Engineer: The binder covers a patch of strands, loops and a little helix on a YopX protein domain-containing protein from Cellvibrio.

The target sequence, possibly one domain of that protein, is: MEAGKQHKVFTSDGFPFGYFLDGRLYEYRTSTCIGYLNESGQLVDEDEILGHMDGDQIFKSDGILLNIEQ

The starting design, an 84-residue minibinder, is: SPLFLRRPRANFTPEEEAAIERVAARIRVRLERTLRENPGITRREFIRVMRGLFEEYFPGDPNVDKIMYLYGLRLLPLWARSQQ

Structure prediction before any mutation:
Amino acid sequence: MEAGKQHKVFTSDGFPFGYFLDGRLYEYRTSTCIGYLNESGQLVDEDEILGHMDGDQIFKSDGILLNIEQ
Amino acid sequence: SPLFLRRPRANFTPEEEAAIERVAARIRVRLERTLRENPGITRREFIRVMRGLFEEYFPGDPNVDKIMYLYGLRLLPLWARSQQ
Repeated sequence: MEAGKQHKVFTSDGFPFGYFLDGRLYEYRTSTCIGYLNESGQLVDEDEILGHMDGDQIFKSDGILLNIEQ
Repeated sequence: SPLFLRRPRANFTPEEEAAIERVAARIRVRLERTLRENPGITRREFIRVMRGLFEEYFPGDPNVDKIMYLYGLRLLPLWARSQQ
């Protein structure tokens, strides 16, 4: 993923969710950062692991699957 | 659309919100027709139709996915109710 570029993020059934920018996942509702991607590929908020990235997908620990569009 | 900036924005003005609400009302009517004409439509297919409609009313608008997120969430229950 390119630095400085917003990448659209969708739910698995295609509904808009937010965007991924410079390693951070944002939700459209508040434009607030939900978490950031660490070097191990985990989505983290402070000390809490919320899920992980595998390829263009984010697997959230709550069971929600997100797709990152290039 | 002349009411929106060419770049994505964090927030919409009240005027922009009112315009989007009017479009969302029109989209609702078209989705209700879609459900009547396609009683077996899946949630994924319904979302695809909805996205096409938002794109039709906001062609080339960099905010279209944000608009759909904020205003389309209210339209998903239409599909859920049609399945009952």

How do they meet?

Analyst: The binder's third helix lies across target F10, F15, P16 and Y28, a largely aromatic surface bordered by K8 and R29. Its second helix meets the target loop from S12 to F15, including the acidic D13. All structures and outcomes here are computational estimates, and none has been measured.

Engineer: With the starting design as the reference, what do M50R in helix 2 and L73F in helix 3 do?

Analyst: They are predicted to destabilize the complex greatly. In the reference, binder L73 rests against target F15, and M50 grazes the same ring. The variant has no reliable placement, so its contacts are unknown. A charge or extra bulk beside that ring could be responsible.

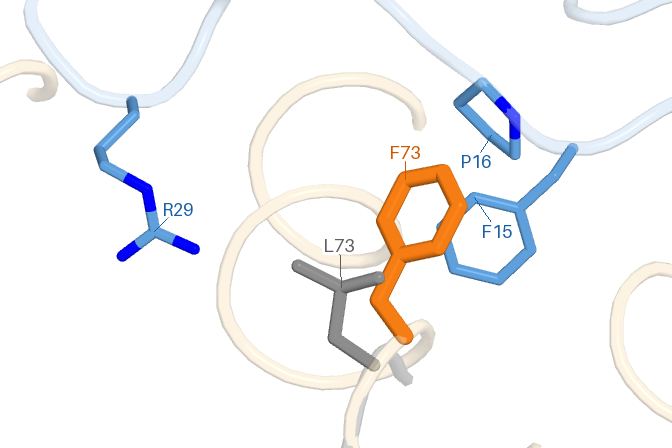
L73F near target F15, P16 and R29, with the variant laid onto the reference pose; old side chains are gray, new ones orange and target residues blue. Dashes in these pictures mark polar contacts in a single prediction; a bond that most other predictions lack is treated as absent in the text.

Engineer: What about R6P in the N-terminal loop, V23I in helix 1 and K66F in helix 3?

Analyst: This variant is predicted to stabilize the complex and becomes the reference. Binder P6 meets target S31, where R6 had no lasting contact, while position 23 stays off the interface. F66 replaces lysine against target Y28, plausibly a better match of ring to ring. The binder also shifts: its R51 gains a salt bridge to target E69, and its Y69 loses target P16, F17 and a hydrogen bond to E27. No single edit can take the credit.

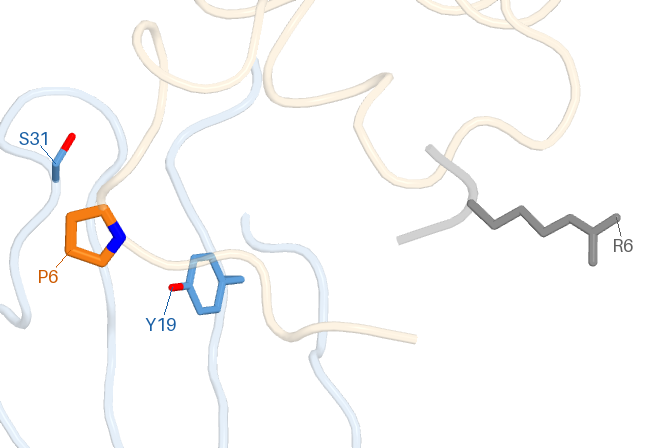
R6P near target Y19 and S31, with the old binder laid onto the new pose.

Engineer: How do D65V and L73I, both in helix 3, fare?

Analyst: They are predicted to stabilize the complex, and both carry forward into the reference. V65 gives up the aspartate's salt bridge to target K8 but still sits against K8, F10 and P16. Valine may suit that mostly nonpolar spot because burying a carboxylate is costly. I73 keeps the contact with target F15. Elsewhere, binder Y69 regains target P16, and binder R51 is no longer near the like charge of target K8.

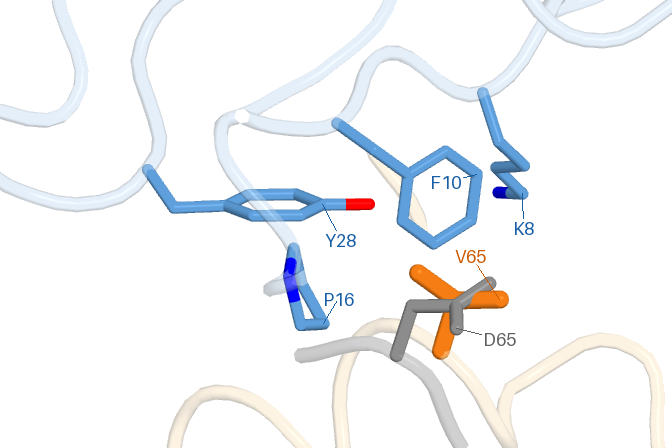
D65V among target K8, F10, P16 and Y28.

Engineer: And L5F and R7D in the loop, with I73N?

Analyst: Predicted stability is about the same, so the reference stays. Binder R7 lies against target Y19 and makes a backbone hydrogen bond with it, and D7 loses both. In a shifted pose, F5 brushes target S31 where L5 brushed Y19 and Y26. N73 still meets target F15 despite being polar. These positions seem tolerant, unless the effects cancel.

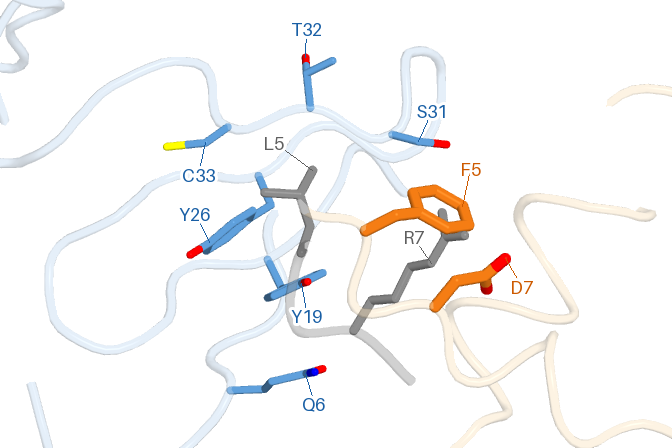
L5F and R7D near target Y19, Y26 and S31.

Engineer: What if the loop takes L5I and R7H?

Analyst: The modelled complex is about as stable as before, and neither edit is kept. I5 retains the faint contacts with target Y19 and Y26, while H7 leaves target Y19 for Y28. Again, the arginine's contacts look dispensable.

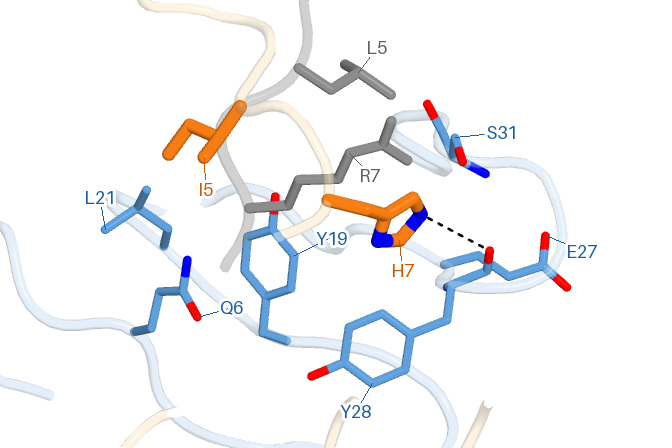
R7H and L5I near target Y19, L21 and Y28, with the old binder laid onto the new pose.

Engineer: What comes of S1A at the N-terminus and Y69D in helix 3?

Analyst: They are predicted to destabilize the complex severely, leaving no dependable pose. Binder S1 has no regular partner, but Y69 touches target F15, P16, Y28 and R29 and hydrogen-bonds to the R29 backbone. A short, charged aspartate could hardly fill that space, making Y69D the likelier cause.

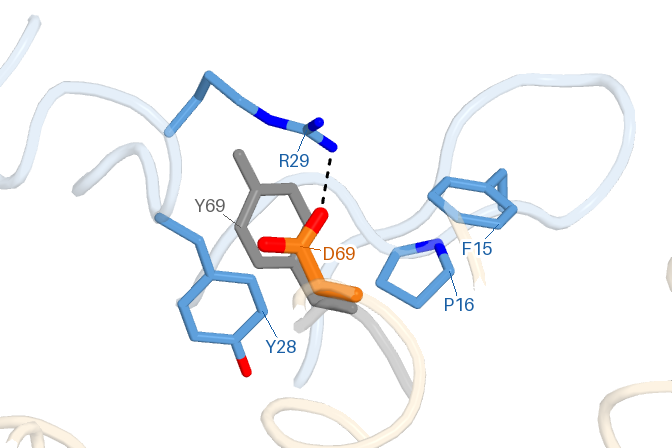
Y69D beside target F15, P16, Y28 and R29.

Engineer: How about R7V, R51L and Y69H?

Analyst: A large destabilization is predicted, and the binder's position becomes uncertain. Histidine keeps a ring at binder position 69 but lacks tyrosine's reach. Leucine cannot reproduce the salt bridge from R51 to target E69, and the R7 side chain against target Y19 goes too, so the blame may be shared.

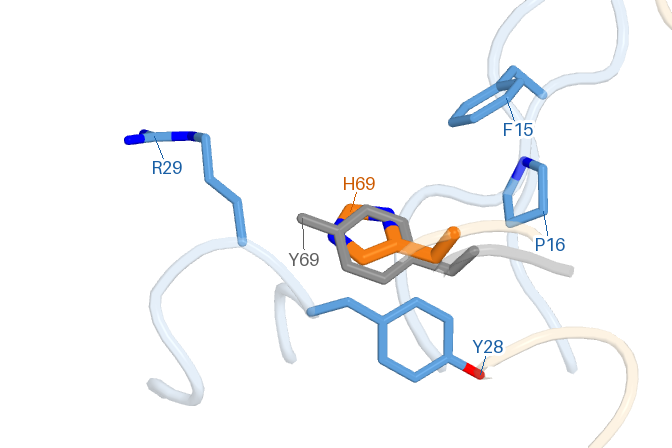
Y69H beside target F15, P16, Y28 and R29.

Engineer: And Y69R with I73T?

Analyst: That pair is predicted to destabilize the complex heavily, with no trustworthy new contacts to inspect. Arginine is long but may fit poorly where tyrosine's ring lay against target P16 and Y28. Threonine also offers target F15 less nonpolar surface than isoleucine.

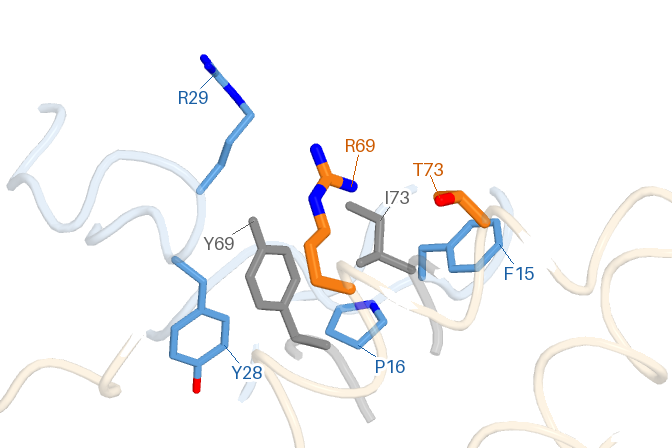
Y69R and I73T near target F15, P16, Y28 and R29.

Engineer: What do L5V, Y69H and G72R give?

Analyst: The prediction is a far less stable complex without a settled pose. Besides losing the tyrosine, helix 3 gains a long charged side chain where glycine just reached target F15, which could crowd the ring. Binder L5 has only marginal contacts and is a weaker suspect.

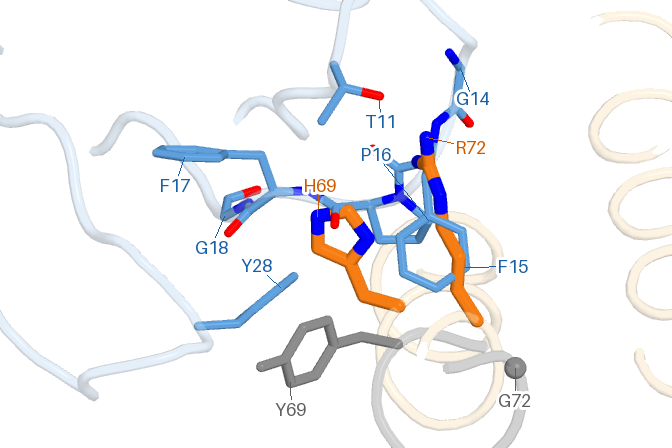
Y69H and G72R near target G14, F15, P16 and Y28, with the variant laid onto the reference pose.

Engineer: What happens with R7I, R51I and F66P?

Analyst: They are predicted to destabilize the complex sharply, and no clear arrangement emerges. The edits replace the side chains that meet target Y19, F10, E69 and Y28. Proline also lacks a backbone amide hydrogen and might disturb helix 3.

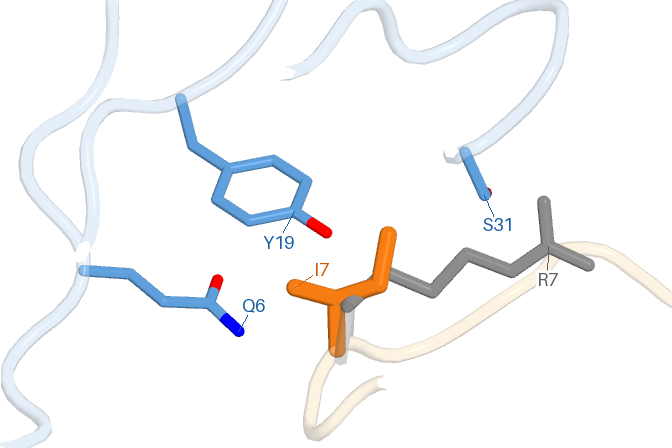
R7I near target Q6, Y19 and S31.

Engineer: Suppose L5F comes with V65D, restoring the original aspartate?

Analyst: The variant is predicted to destabilize the complex greatly. D65 recovers its salt bridge to target K8, and binder Y69 its hydrogen bond to target E27, but the pose shifts and binder R51 loses its bridge to target E69. F5 only skims target Q6 and Y19. Since L5F was tolerated earlier, a charge against target F10 and P16 is the more probable problem.

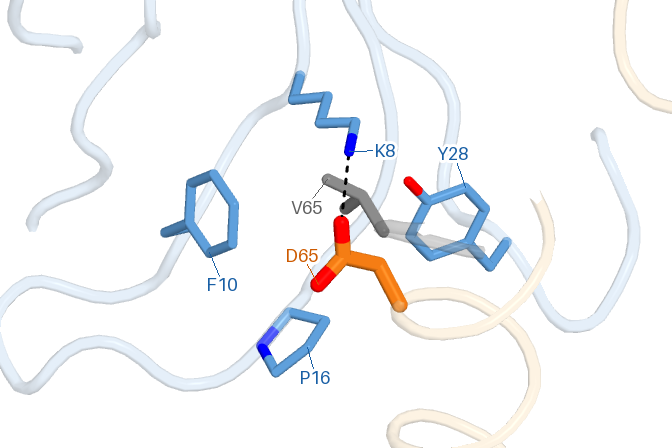
V65D among target K8, F10, P16 and Y28.

Engineer: How does the complex respond to R44L, Y69N and I73V?

Analyst: Its predicted stability falls steeply, and the binder cannot be placed with confidence. In the reference, binder R44 hydrogen-bonds to the backbone of target S12 and leans on D13, and a leucine side chain can donate no such bond. The other edits shrink two side chains covering target F15, so both helices may lose their hold.

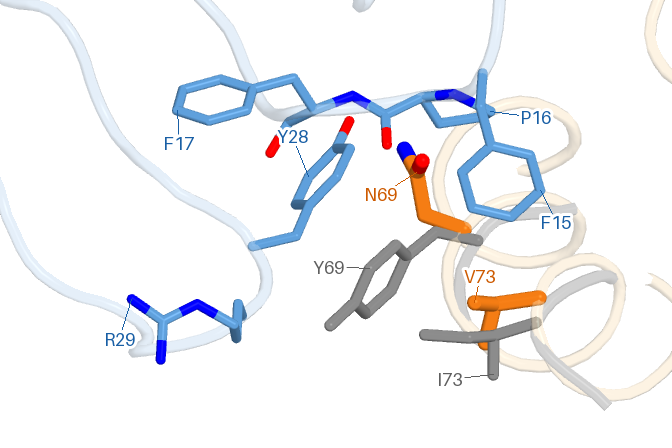
Y69N and I73V near target F15, P16 and Y28, with the variant laid onto the reference pose.

Engineer: What about L5F and V65D together with V29P in helix 1?

Analyst: These are predicted to destabilize the complex. Neither F5 nor P29 holds a target contact. D65 pairs with target K8 again, but binder R51 now sits near that lysine's like charge, and binder Y69 loses target P16. Binder P8 does gain target Y28. The result fits a preference for valine at 65, though a helical proline could also contribute.

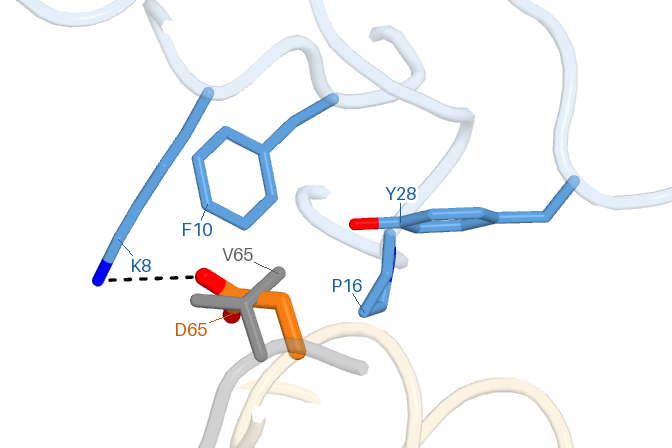
V65D with target K8, F10, P16 and Y28.

Engineer: And R43Q with M50L, both in helix 2?

Analyst: They are predicted to destabilize the complex by a wide margin. Binder R43 forms a salt bridge with target D13, whereas neutral Q43 hardly reaches it. L50 loses methionine's slight contact with target F15, and binder M68 also comes off that ring. Lost charge pairing and lost packing may both matter.

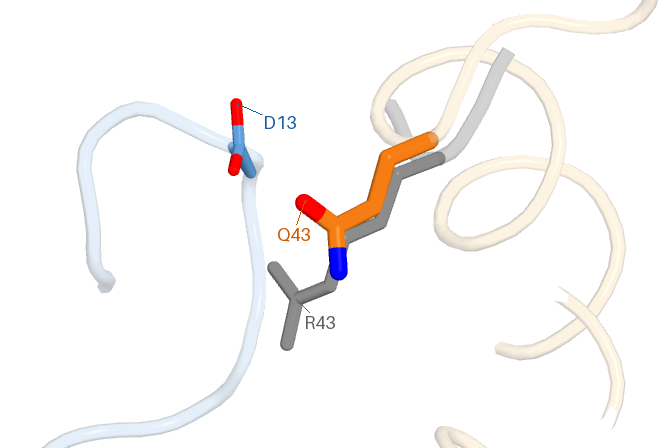
R43Q beside target D13.

Engineer: What do L5V and P6M do in the loop?

Analyst: They leave predicted stability essentially unchanged, and the reference stands. V5 has no persistent contact. P6, which in this reference rests on target L21 and Y26, becomes a methionine that only brushes Y19 and Y26. That loop packing appears to add little.

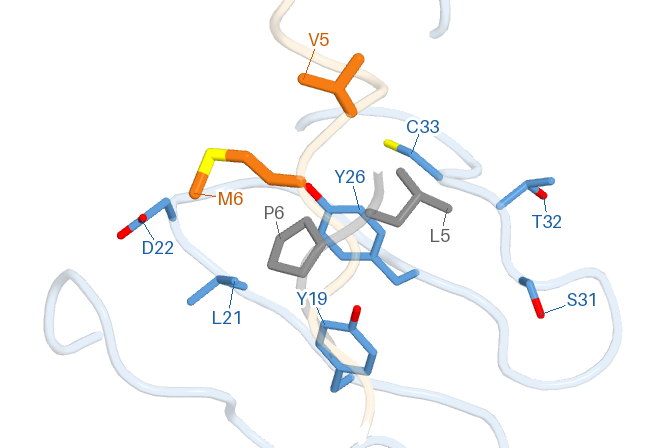
P6M and L5V near target Y19, L21 and Y26.

Engineer: How do L5M, R43Y and I73F compare?

Analyst: Together they are predicted to destabilize the complex. M5 settles against target Y19, Y26, E27, S31 and T32, with a hydrogen bond between its backbone and that of S31, and F73 keeps target F15. However, Y43 touches target D13 without the salt bridge. The richer loop contacts apparently cannot offset that loss, or perhaps the bulk at 73.

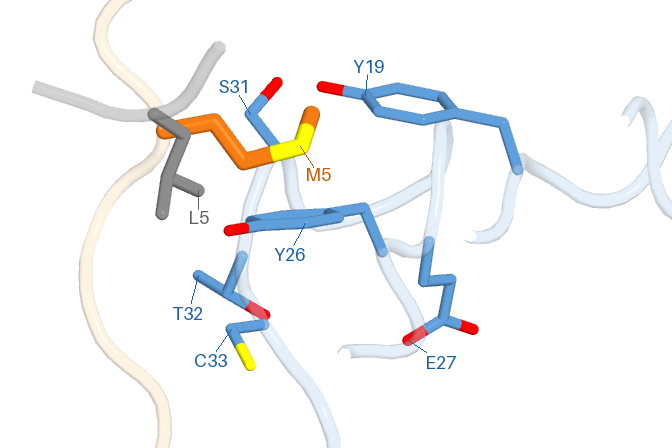
L5M near target Y19, Y26, E27, S31 and T32.

Engineer: What about R51P, Y69W and L76I?

Analyst: Strong destabilization is predicted, with no credible pose. Proline removes the salt bridge to target E69 and may kink helix 2. Tryptophan may be too large for the tyrosine's site, and I76 changes the shape of a side chain lying on target F15. These effects cannot be separated.

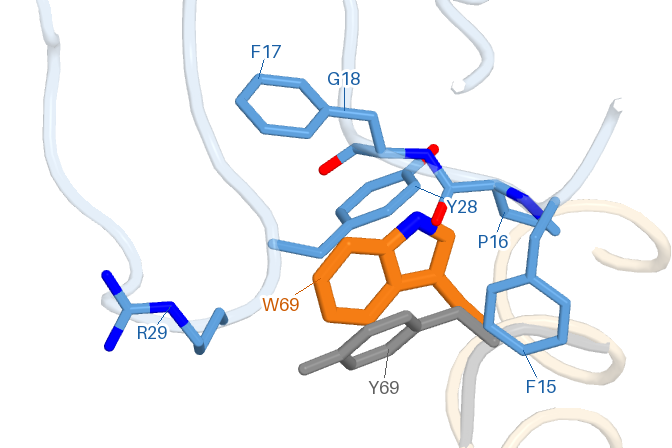
Y69W near target F15, P16, Y28 and R29, with the variant laid onto the reference pose.

Engineer: And R51I with M68F?

Analyst: This pair is predicted to destabilize the complex greatly, leaving the new contacts unresolved. Binder M68 fits against target F15 and P16, where a rigid ring may adapt less well than flexible methionine. Isoleucine at 51 might still reach target F10, but it cannot pair with target E69.

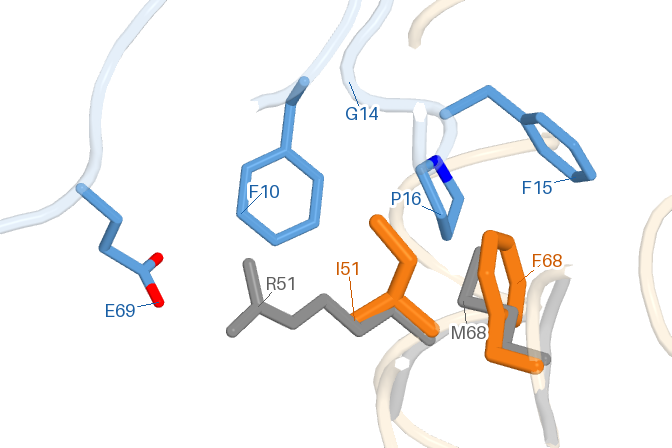
M68F and R51I near target F10, F15, P16 and E69, with the variant laid onto the reference pose.

Engineer: What follows from Y69W, G72N and I73W?

Analyst: The modelled complex is much less stable and has no well-defined pose. All three binder positions adjoin target F15 in the reference, and all three grow, so overcrowding is a reasonable guess.

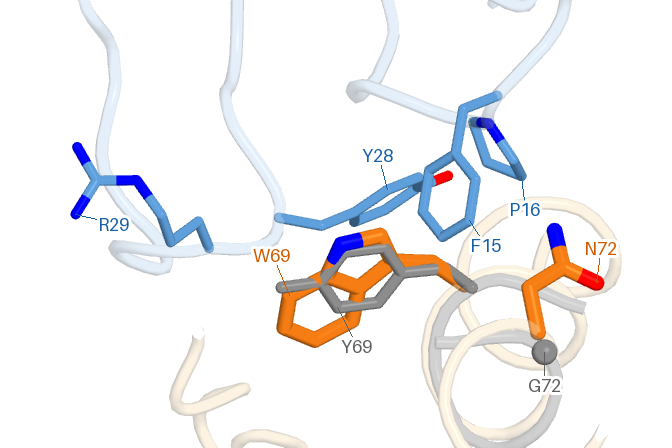
Y69W and G72N near target F15, P16, Y28 and R29.

Engineer: Which design is best overall?

Analyst: The one carrying R6P, V23I, D65V, K66F and L73I. Its complex is predicted to be far more stable than the starting one, and its interface is modelled with confidence.

Its sequence is: SPLFLPRPRANFTPEEEAAIERIAARIRVRLERTLRENPGITRREFIRVMRGLFEEYFPGDPNVVFIMYLYGIRLLPLWARSQQ

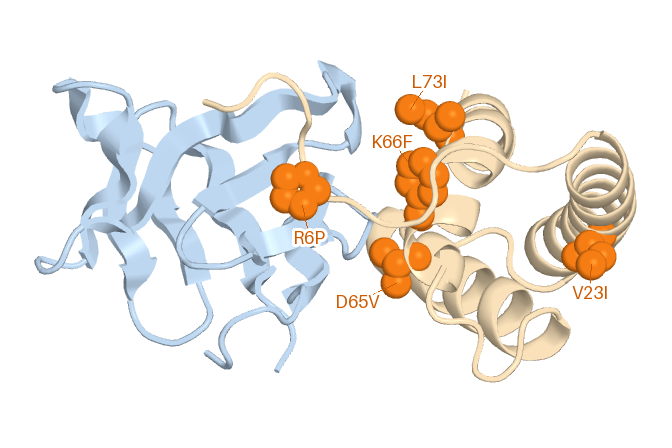
The whole final complex, with the target pale blue, the binder pale orange and side chains that differ from the start as orange spheres.

Engineer: So what does this target want from a binder?

Analyst: The predictions favor a nonpolar helical face over target F10, F15, P16 and Y28: valine rather than aspartate at binder position 65, with F66, M68, Y69, I73 and L76, joined by I47 from helix 2. Tyrosine at 69 looks especially important, since every variant replacing it fares far worse, although each carries other edits too.

Around that face, they favor binder arginines at 43 and 51, paired with target D13 and E69, while R44 reaches the backbone of target S12. Binder positions 5 to 7 accept varied side chains, and 73 tolerates asparagine in one variant. The changes to avoid appear to be removing those salt bridges, adding charge or bulk around target F15, and putting proline into the interface helices.